# Designing a minibinder against an MreB/Mrl protein

A glutamate just past the end of an exposed β-strand marks this site on a Lactobacillales cell shape determining protein of the MreB/Mrl family. A 66-residue minibinder pairs with that strand and rests its helix against a neighbouring target helix. All structures and binding effects here are model predictions, untested by experiment.

Target: MQRECREPKDVFIIEEPFAAEIGAGLPVMDPTGSMVIDIGGGTTDVATISLGGIVSSRTIRLVGDRMVKVIIQSIRKKHNLLIGERTAGQIKVDIGCASVEKAVEYGTIDVRGQYLLTGLPKTIDIAAVDIAEAIQEVTEGIVIAVRETLEETSPEISADVIDHGIVLTGDGALLKDIADVIAKDTGVPVFEASEPLDCVAVGTGESLQHIDVYRNRAIKG

Starting binder: DLPDKVVEIVRDVLKNNTNKEHREFRLKHDGKDWEIKVIRRFLKNDDGTERKLIIVAIYEDDDDSR

Computed backbone of the complex, before any changes:
């Protein structure tokens, strides 16, 4: 028990996908439905919002971490090279691509690891195509989550989303061609937020500046 | 409502520490001691679904007893 414990003057609560939509500049209080995809390291969150409330949502866990894992596995299998999570994470950032077809445009990078056949350090060139193939299962999972969320959404709100598009945010939004892959599969335009890493922070800040507008809608149950 | 300085700090915390579940700040503003907690949590709804939340708890203290 804390001896300096005291009651807060105020507590403000907001769903992360709601904050992300505010930060992306979407009109979250309007009746027009809006959808955001927030691709993070630990989760991907898909949410549809209308009239200040989440209408439908879906969360997938371990999406960014899953990409790191499959990259490590692929490089071990294809190249007999052991790499760590930090190295695999950097590979994902540098040449990771959601589209196998477009991955040929992104070339290769040098990757250093422990070569299994000798036990000694080795540097090899790893093609973007190899990485795109390795993470394809994960990107397909994101596409499925988006499709399922649209299917749970009422026809009128789904039509709004189809007309206005889906906003993509989070550090996973930076994966090359991820927006195009989602758009191709769902038939819905997908747009990267102008500052995809900052949407939650900006949206939370905006909400705190306008608490009277946002307070009574933030929590269901 | 909230001072612009408090809002700026919350925004900067969330921008710079996106994977941290709990952060605390203290500042002096308008003759008062402020403490701000920024907390990220998963909560389970009554119907079994989950939601990802940001909680901002704000404490105000008129007296700094040091």
């Amino acid at each position: 028990m804390q001896r300096e414990c005291r009651e807060p003057k105020d507590v403000f609560i907001i769903e992360e996908p709601f904050a992300a939509e505010i930060g992306a500049g979407l009109p979250v209080m309007d009746p027009t439905g809006s959808m955001v995809i927030d691709i993070g390291g630990g989760t991907t969150d898909v949410a549809t919002i209308s009239l200040g409330g989440i209408v439908s949502s879906r969360t997938i866990r371990l999406v960014g971490d899953r990409m790191v894992k499959v990259i490590i596995q692929s490089i071990r299998k294809k190249h007999n090279l052991l790499i760590g999570e930090r190295t695999a994470g950097q590979i994902k950032v540098d040449i990771g691509c959601a589209s196998v077809e477009k991955a040929v445009e992104y070339g290769t990078i040098d990757v250093r690891g422990q070569y299994l056949l000798t036990g000694l350090p080795k540097t090899i060139d790893i093609a973007a195509v190899d990485i795109a193939e390795a993470i394809q299962e994960v990107t397909e999972g994101i596409v499925i989550a988006v499709r399922e969320t649209l299917e749970e959404t009422s026809p009128e709100i789904s039509a709004d989303v189809i007309d206005h598009g889906i906003v993509l945010t989070g550090d996973g939004a930076l994966l090359k061609d991820i927006a195009d892959v989602i758009a191709k599969d769902t038939g819905v335009p997908v747009f990267e937020a102008s500052e995809p890493l900052d949407c939650v922070a900006v949206g939370t800040g905006e909400s705190l500046q306008h608490i009277d507008v946002y307070r009574n809608r933030a929590i269901k149950g | 409502d909230l001072p612009d300085k408090v809002v700026e700090i919350v925004r900067d915390v969330l921008k710079n520490n996106t994977n941290k579940e709990h952060r605390e700040f203290r500042l002096k503003h308008d003759g008062k001691d402020w403490e701000i907690k920024v907390i990220r949590r998963f909560l389970k709804n009554d119907d079994g679904t989950e939601r990802k939340l940001i909680i901002v708890a704000i404490y105000e203290d008129d007296d700094d007893s040091r």

The glutamate is target E16. Residues belong to the binder unless labelled as the target's. Each design is compared with the parent, the best design so far, which is replaced only where stated.

## 1. V7L

V7, in the binder's helix, lies against target G205, L208 and Q209. With leucine here, the design ranks lower. L7 reaches the same residues, but L2 loses target I211 and I54 loses target I14, suggesting that the larger side chain disturbs the fit.

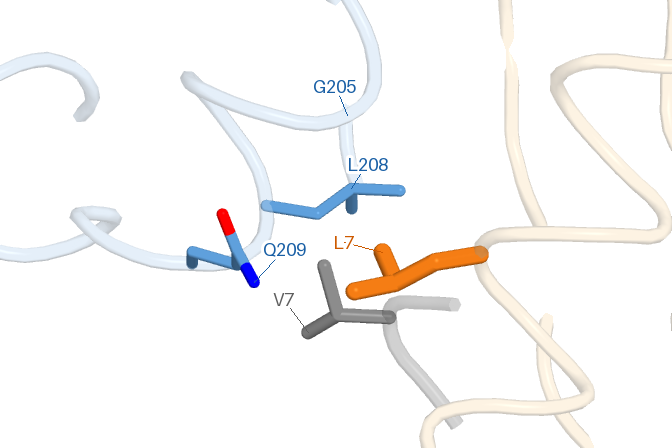
V7L beside target G205, L208 and Q209, with the old side chain gray, the new one orange and target residues blue. Here and below, any dashes link polar atoms that lie close in one sampled model; a bond that most other predictions lack is treated as absent in the text.

## 2. V7I, N45Q, Y59P

V7 meets the target helix, N45 has no stable partner, and Y59 covers target R6, E7 and P8. The design comes out behind in the prediction. The binder shifts, I7 meets target A201, V202 and G205, and P59 only grazes target K9. Proline suits strands poorly and may be responsible, though no swap is isolated.

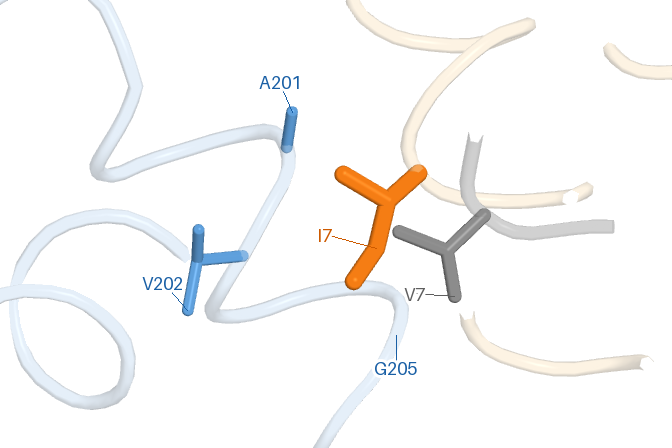
V7I near target A201, V202 and G205, with the old binder overlaid on the new pose.

## 3. I54S

I54 pairs through its backbone with target I14 and rests against target I14 and E16. Predicted affinity is lower with serine. S54 keeps the pairing and adds a hydrogen bond to target E16, which apparently cannot repay the lost hydrophobic bulk.

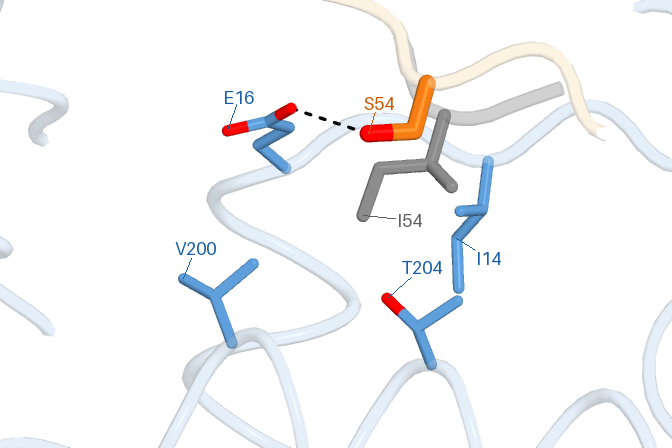
I54S among target I14, E16, V200 and T204.

## 4. K52H

K52 pairs with the backbone of target E16 and hydrogen-bonds to target T43. The swap leaves the ranking about level. Histidine preserves both interactions, which may explain the tolerance.

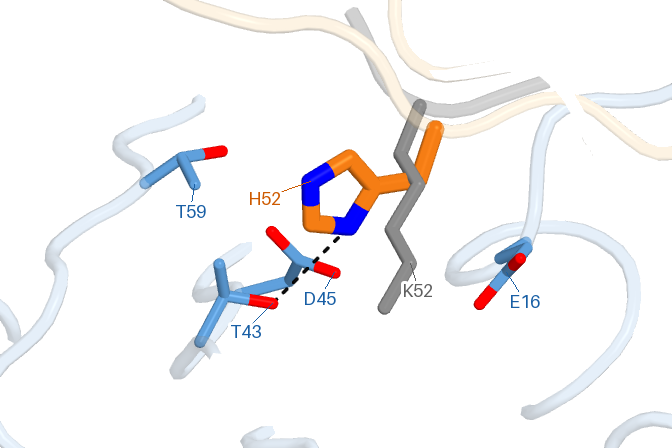
K52H beside target E16, T43 and D45.

## 5. R26K, R40K, K52R, I54F

R26 has no lasting target contact, R40 forms a salt bridge with target E16, and K52 and I54 pair with the target backbone. This design ranks far worse. K40 loses the bridge, R52 makes one with target E16, and F54 reaches target V200. Crowding or the loss of R40 could contribute, but the effects cannot be separated.

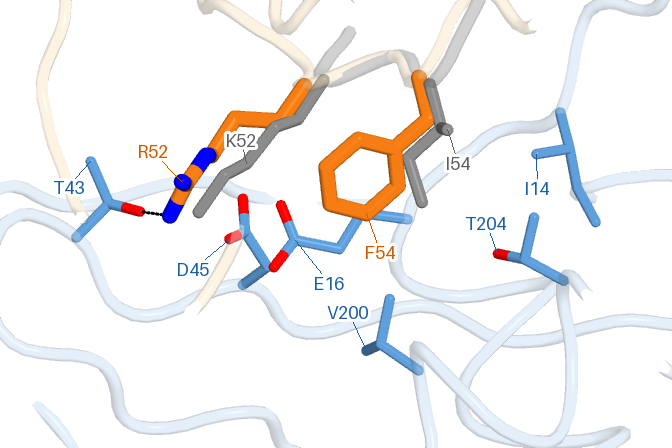
K52R and I54F near target I14, E16, T43 and V200.

## 6. E50L

E50 forms a salt bridge with target R61. The swap is expected to enhance affinity, and this design becomes the parent. L50 settles against target T59 and the binder shifts, bringing P3 and V6 onto the target helix as L2 leaves it. Nonpolar contact may be worth more here than a salt bridge that competes with water.

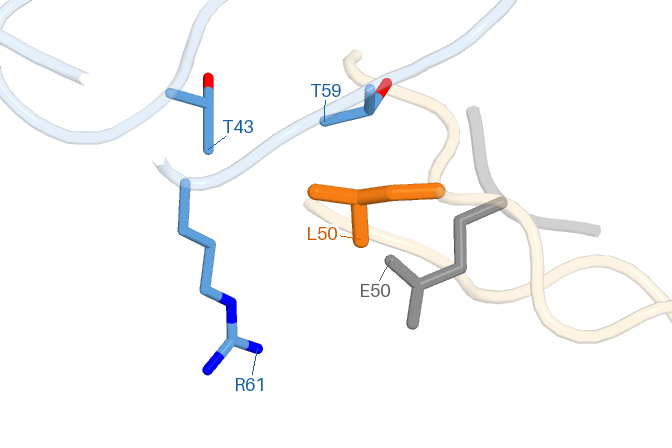
E50L beside target T43, T59 and R61.

## 7. V10A, R40K, L53H, I58V

V10 touches target A201 and T204, R40 bridges to target E16, L53 lies over target I13 and E15, and I58 contacts target D10. The combination ranks lower. The pose moves, A10 and K40 scarcely reach the target, and V58 keeps only its backbone bonds. H53 adds target I14, probably too little to offset those losses.

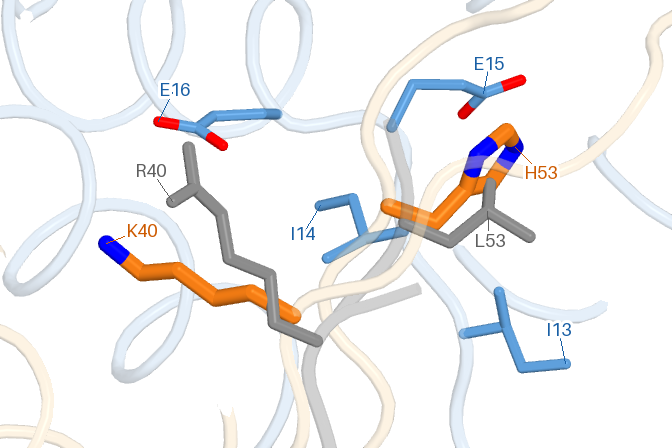
L53H and R40K along target I13, I14, E15 and E16.

## 8. P3E

P3 sits against target G205 and Q209. Predicted affinity is essentially unchanged by glutamate. E3 keeps both contacts and hydrogen-bonds to target Q209, a bond that may do little more than replace one with water.

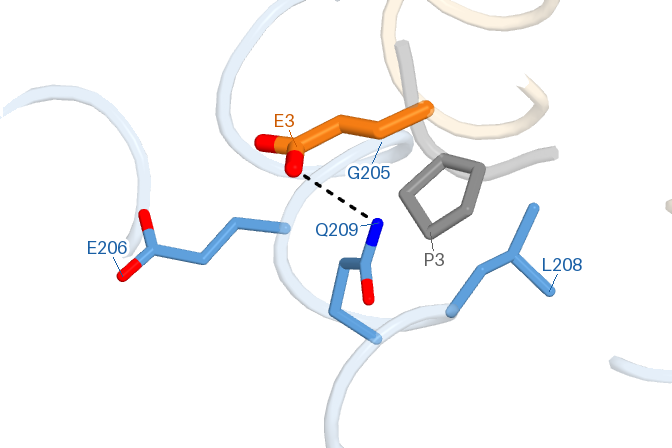
P3E near target G205, L208 and Q209.

## 9. P3I, V7I, I9L, L53F

P3 touches target G205 and Q209, V7 touches target A201, I9 has no regular partner, and L53 covers target I13 and E15. The design comes out ahead in the prediction, and all four swaps are carried forward. I3 adds target L208, I7 adds target V202 and G205, and F53 keeps the leucine's partners. L50 also gains a backbone hydrogen bond to target T59. Fuller hydrophobic coverage of the helix is a plausible cause, though no single swap can be credited.

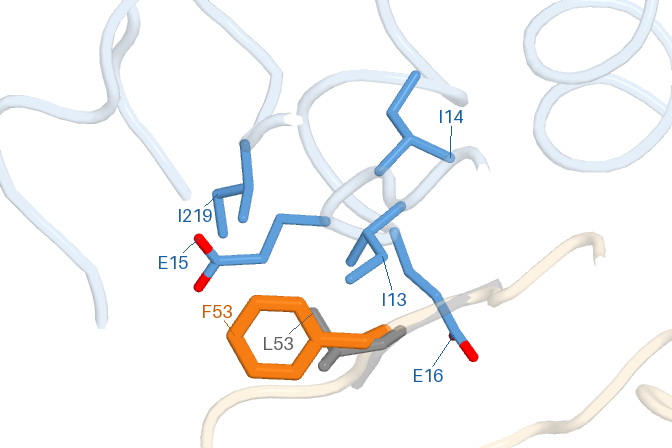
L53F beside target I13, I14 and E15.

## 10. T49N

T49 makes no persistent target contact. With asparagine, the design ranks alongside the parent. N49 touches target R58 and hydrogen-bonds to the backbone of target T59, perhaps offset by the loss of the W34 contact with target K9 and the D61 bridge to target R6.

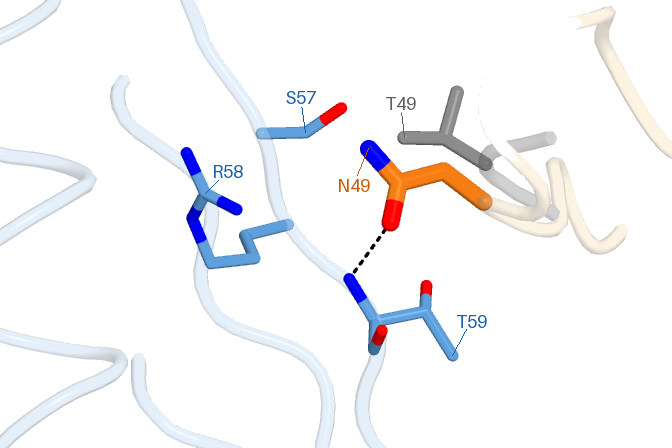
T49N near target S57, R58 and T59.

## 11. R40E, R51Q, D61F

R40, R51 and D61 form salt bridges with target E16, E15 and R6, respectively. Together, the swaps are expected to reduce affinity. All three bridges disappear and E40 puts a negative charge beside target E16, so poorer charge matching is the likely cause.

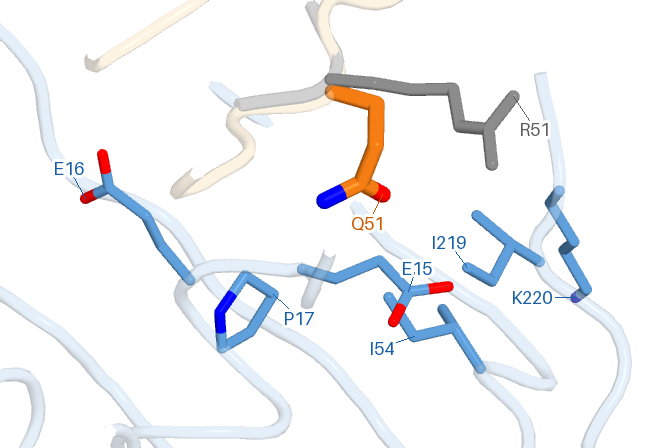
R51Q near target E15, E16 and P17.

## 12. K20G, T49N, S65E

None of K20, T49 and S65 contacts the target consistently. The design ranks higher and becomes the parent. N49 hydrogen-bonds to the backbone of target T59, while G20 and E65 have no steady partners. Since T49N alone was neutral, the contacts do not explain the gain.

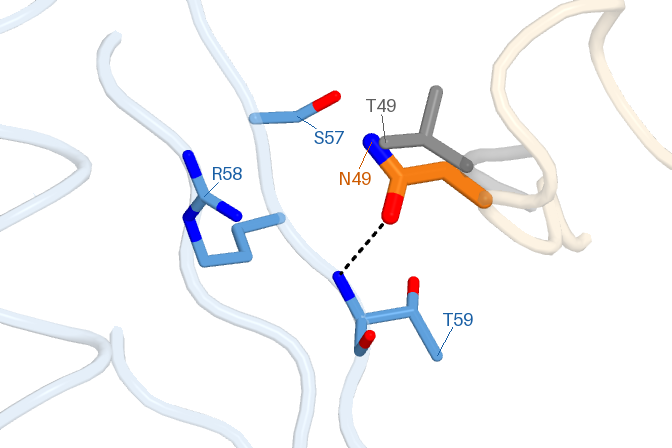
T49N alongside target S57, R58 and T59.

## 13. E35M, K52E, F53H, Y59A

E35 bridges to target R6, and K52 engages target E16, T43 and D45. F53 covers target I13 and E15, and Y59 spans target R6 to P8. Predicted affinity is far lower. M35 and A59 give up nearly all those contacts, H53 adds target I14, and N49 and L50 lose target T59. E52 loses the bridge to target D45 and faces the like charge of target E16, probably compounding the damage.

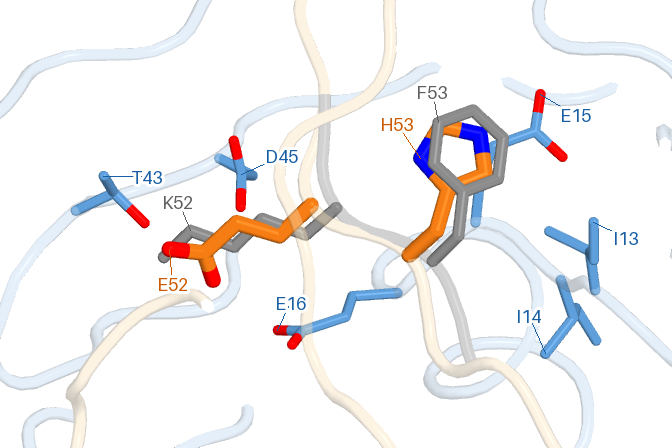
K52E and F53H near target I13, E15, E16 and D45.

## 14. E35Q, F53L, V56I, D61P

E35 bridges to target R6, F53 lies over target I13 and E15, V56 pairs with target F12, and D61 only brushes the target. The prediction is about even. Q35 loses the bridge, L53 keeps the same partners, and I56 adds side-chain contact with target F12. Neither the bridge nor the aromatic ring appears essential in this combination.

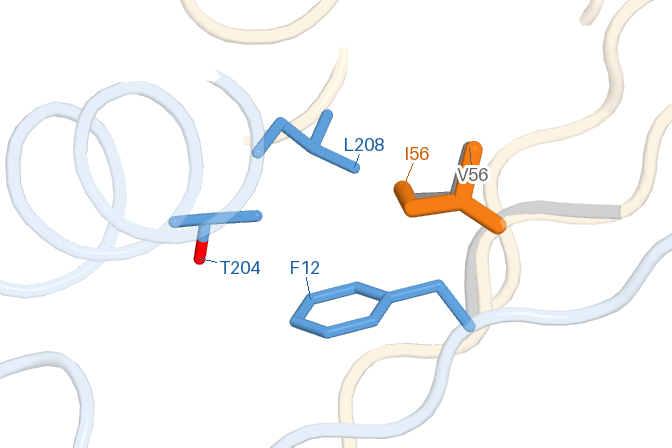
V56I beside target F12, T204 and L208.

## 15. D47K, A57L, D61L

Loop residue D47 has no stable partner, A57 grazes target P8, D10 and V11, and D61 skims target R3 and R6. The ranking hardly moves. L57 fits against target P8 and V11, but the E35 bridge and N49 hydrogen bond are lost, so the effects may cancel.

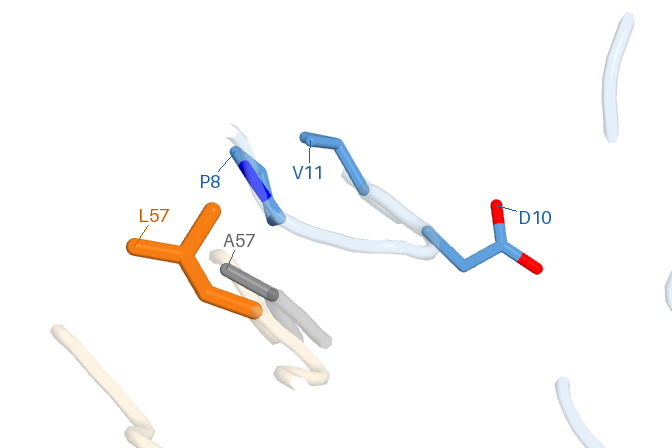
A57L near target P8, D10 and V11.

## 16. Y59F

Y59 lies across target R6, E7 and P8. Predicted affinity is similar with phenylalanine. F59 retains all three contacts, suggesting that the hydroxyl contributes little.

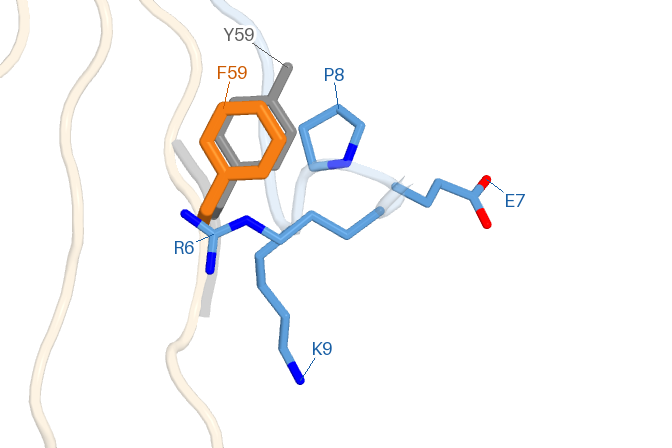
Y59F beside target R6, E7, P8 and K9.

## 17. V10S, F53H, I58M, D61W

V10 touches target V200, A201 and T204, F53 covers target I13 and E15, I58 contacts target D10, and D61 is marginal. The design ranks about the same. S10 keeps only target A201, while H53, M58 and W61 add target I14, L208 and R6, respectively. These gains may balance the losses, which include contacts with target T59.

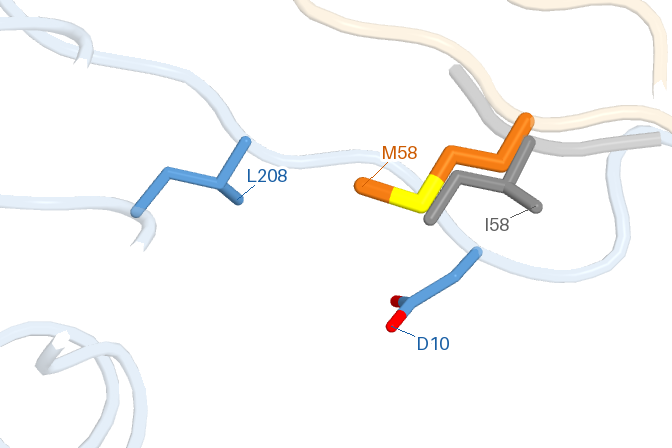
I58M between target D10 and L208.

## What the target wants

Design 12 is the best overall and ranks far better than the start, with a confidently predicted interface. It carries P3I, V7I, I9L, K20G, T49N, E50L, L53F and S65E.

Final binder: DLIDKVIELVRDVLKNNTNGEHREFRLKHDGKDWEIKVIRRFLKNDDGNLRKFIIVAIYEDDDDER

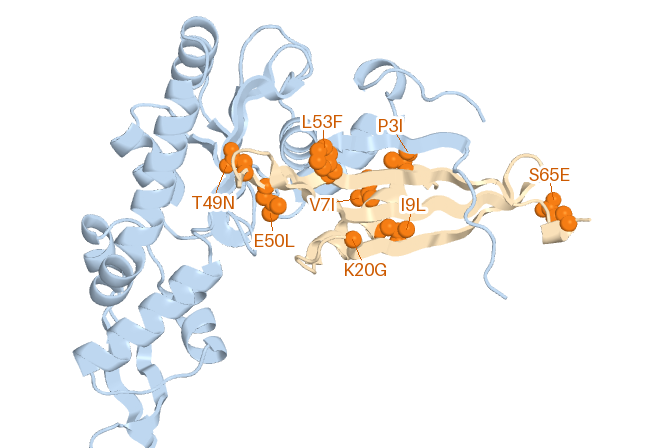
The final complex, with the target pale blue, the binder pale orange and side chains that differ from the start as orange spheres.

The predictions favor a strand whose residues 52, 54, 56 and 58 pair with the target backbone between K9 and E16. Along it, they favor leucine at 50 against target T59, isoleucine at 54, and either tyrosine or phenylalanine at 59. Position 53 is more permissive. On the helix, aliphatic side chains at 3, 6, 7, 10 and 14 cover the target surface from V200 to Q209, with isoleucine at 3 and 7 in the best design.

Near target E15, E16 and D45, the predictions favor R40, R51 and K52, although histidine is tolerated at 52. They argue against serine at 54, leucine at 7 and, on evidence from combined swaps only, replacing R40, placing an acid at 52 or putting proline at 59. An extra hydrogen bond alone brings no predicted gain at 3, 49 or 54.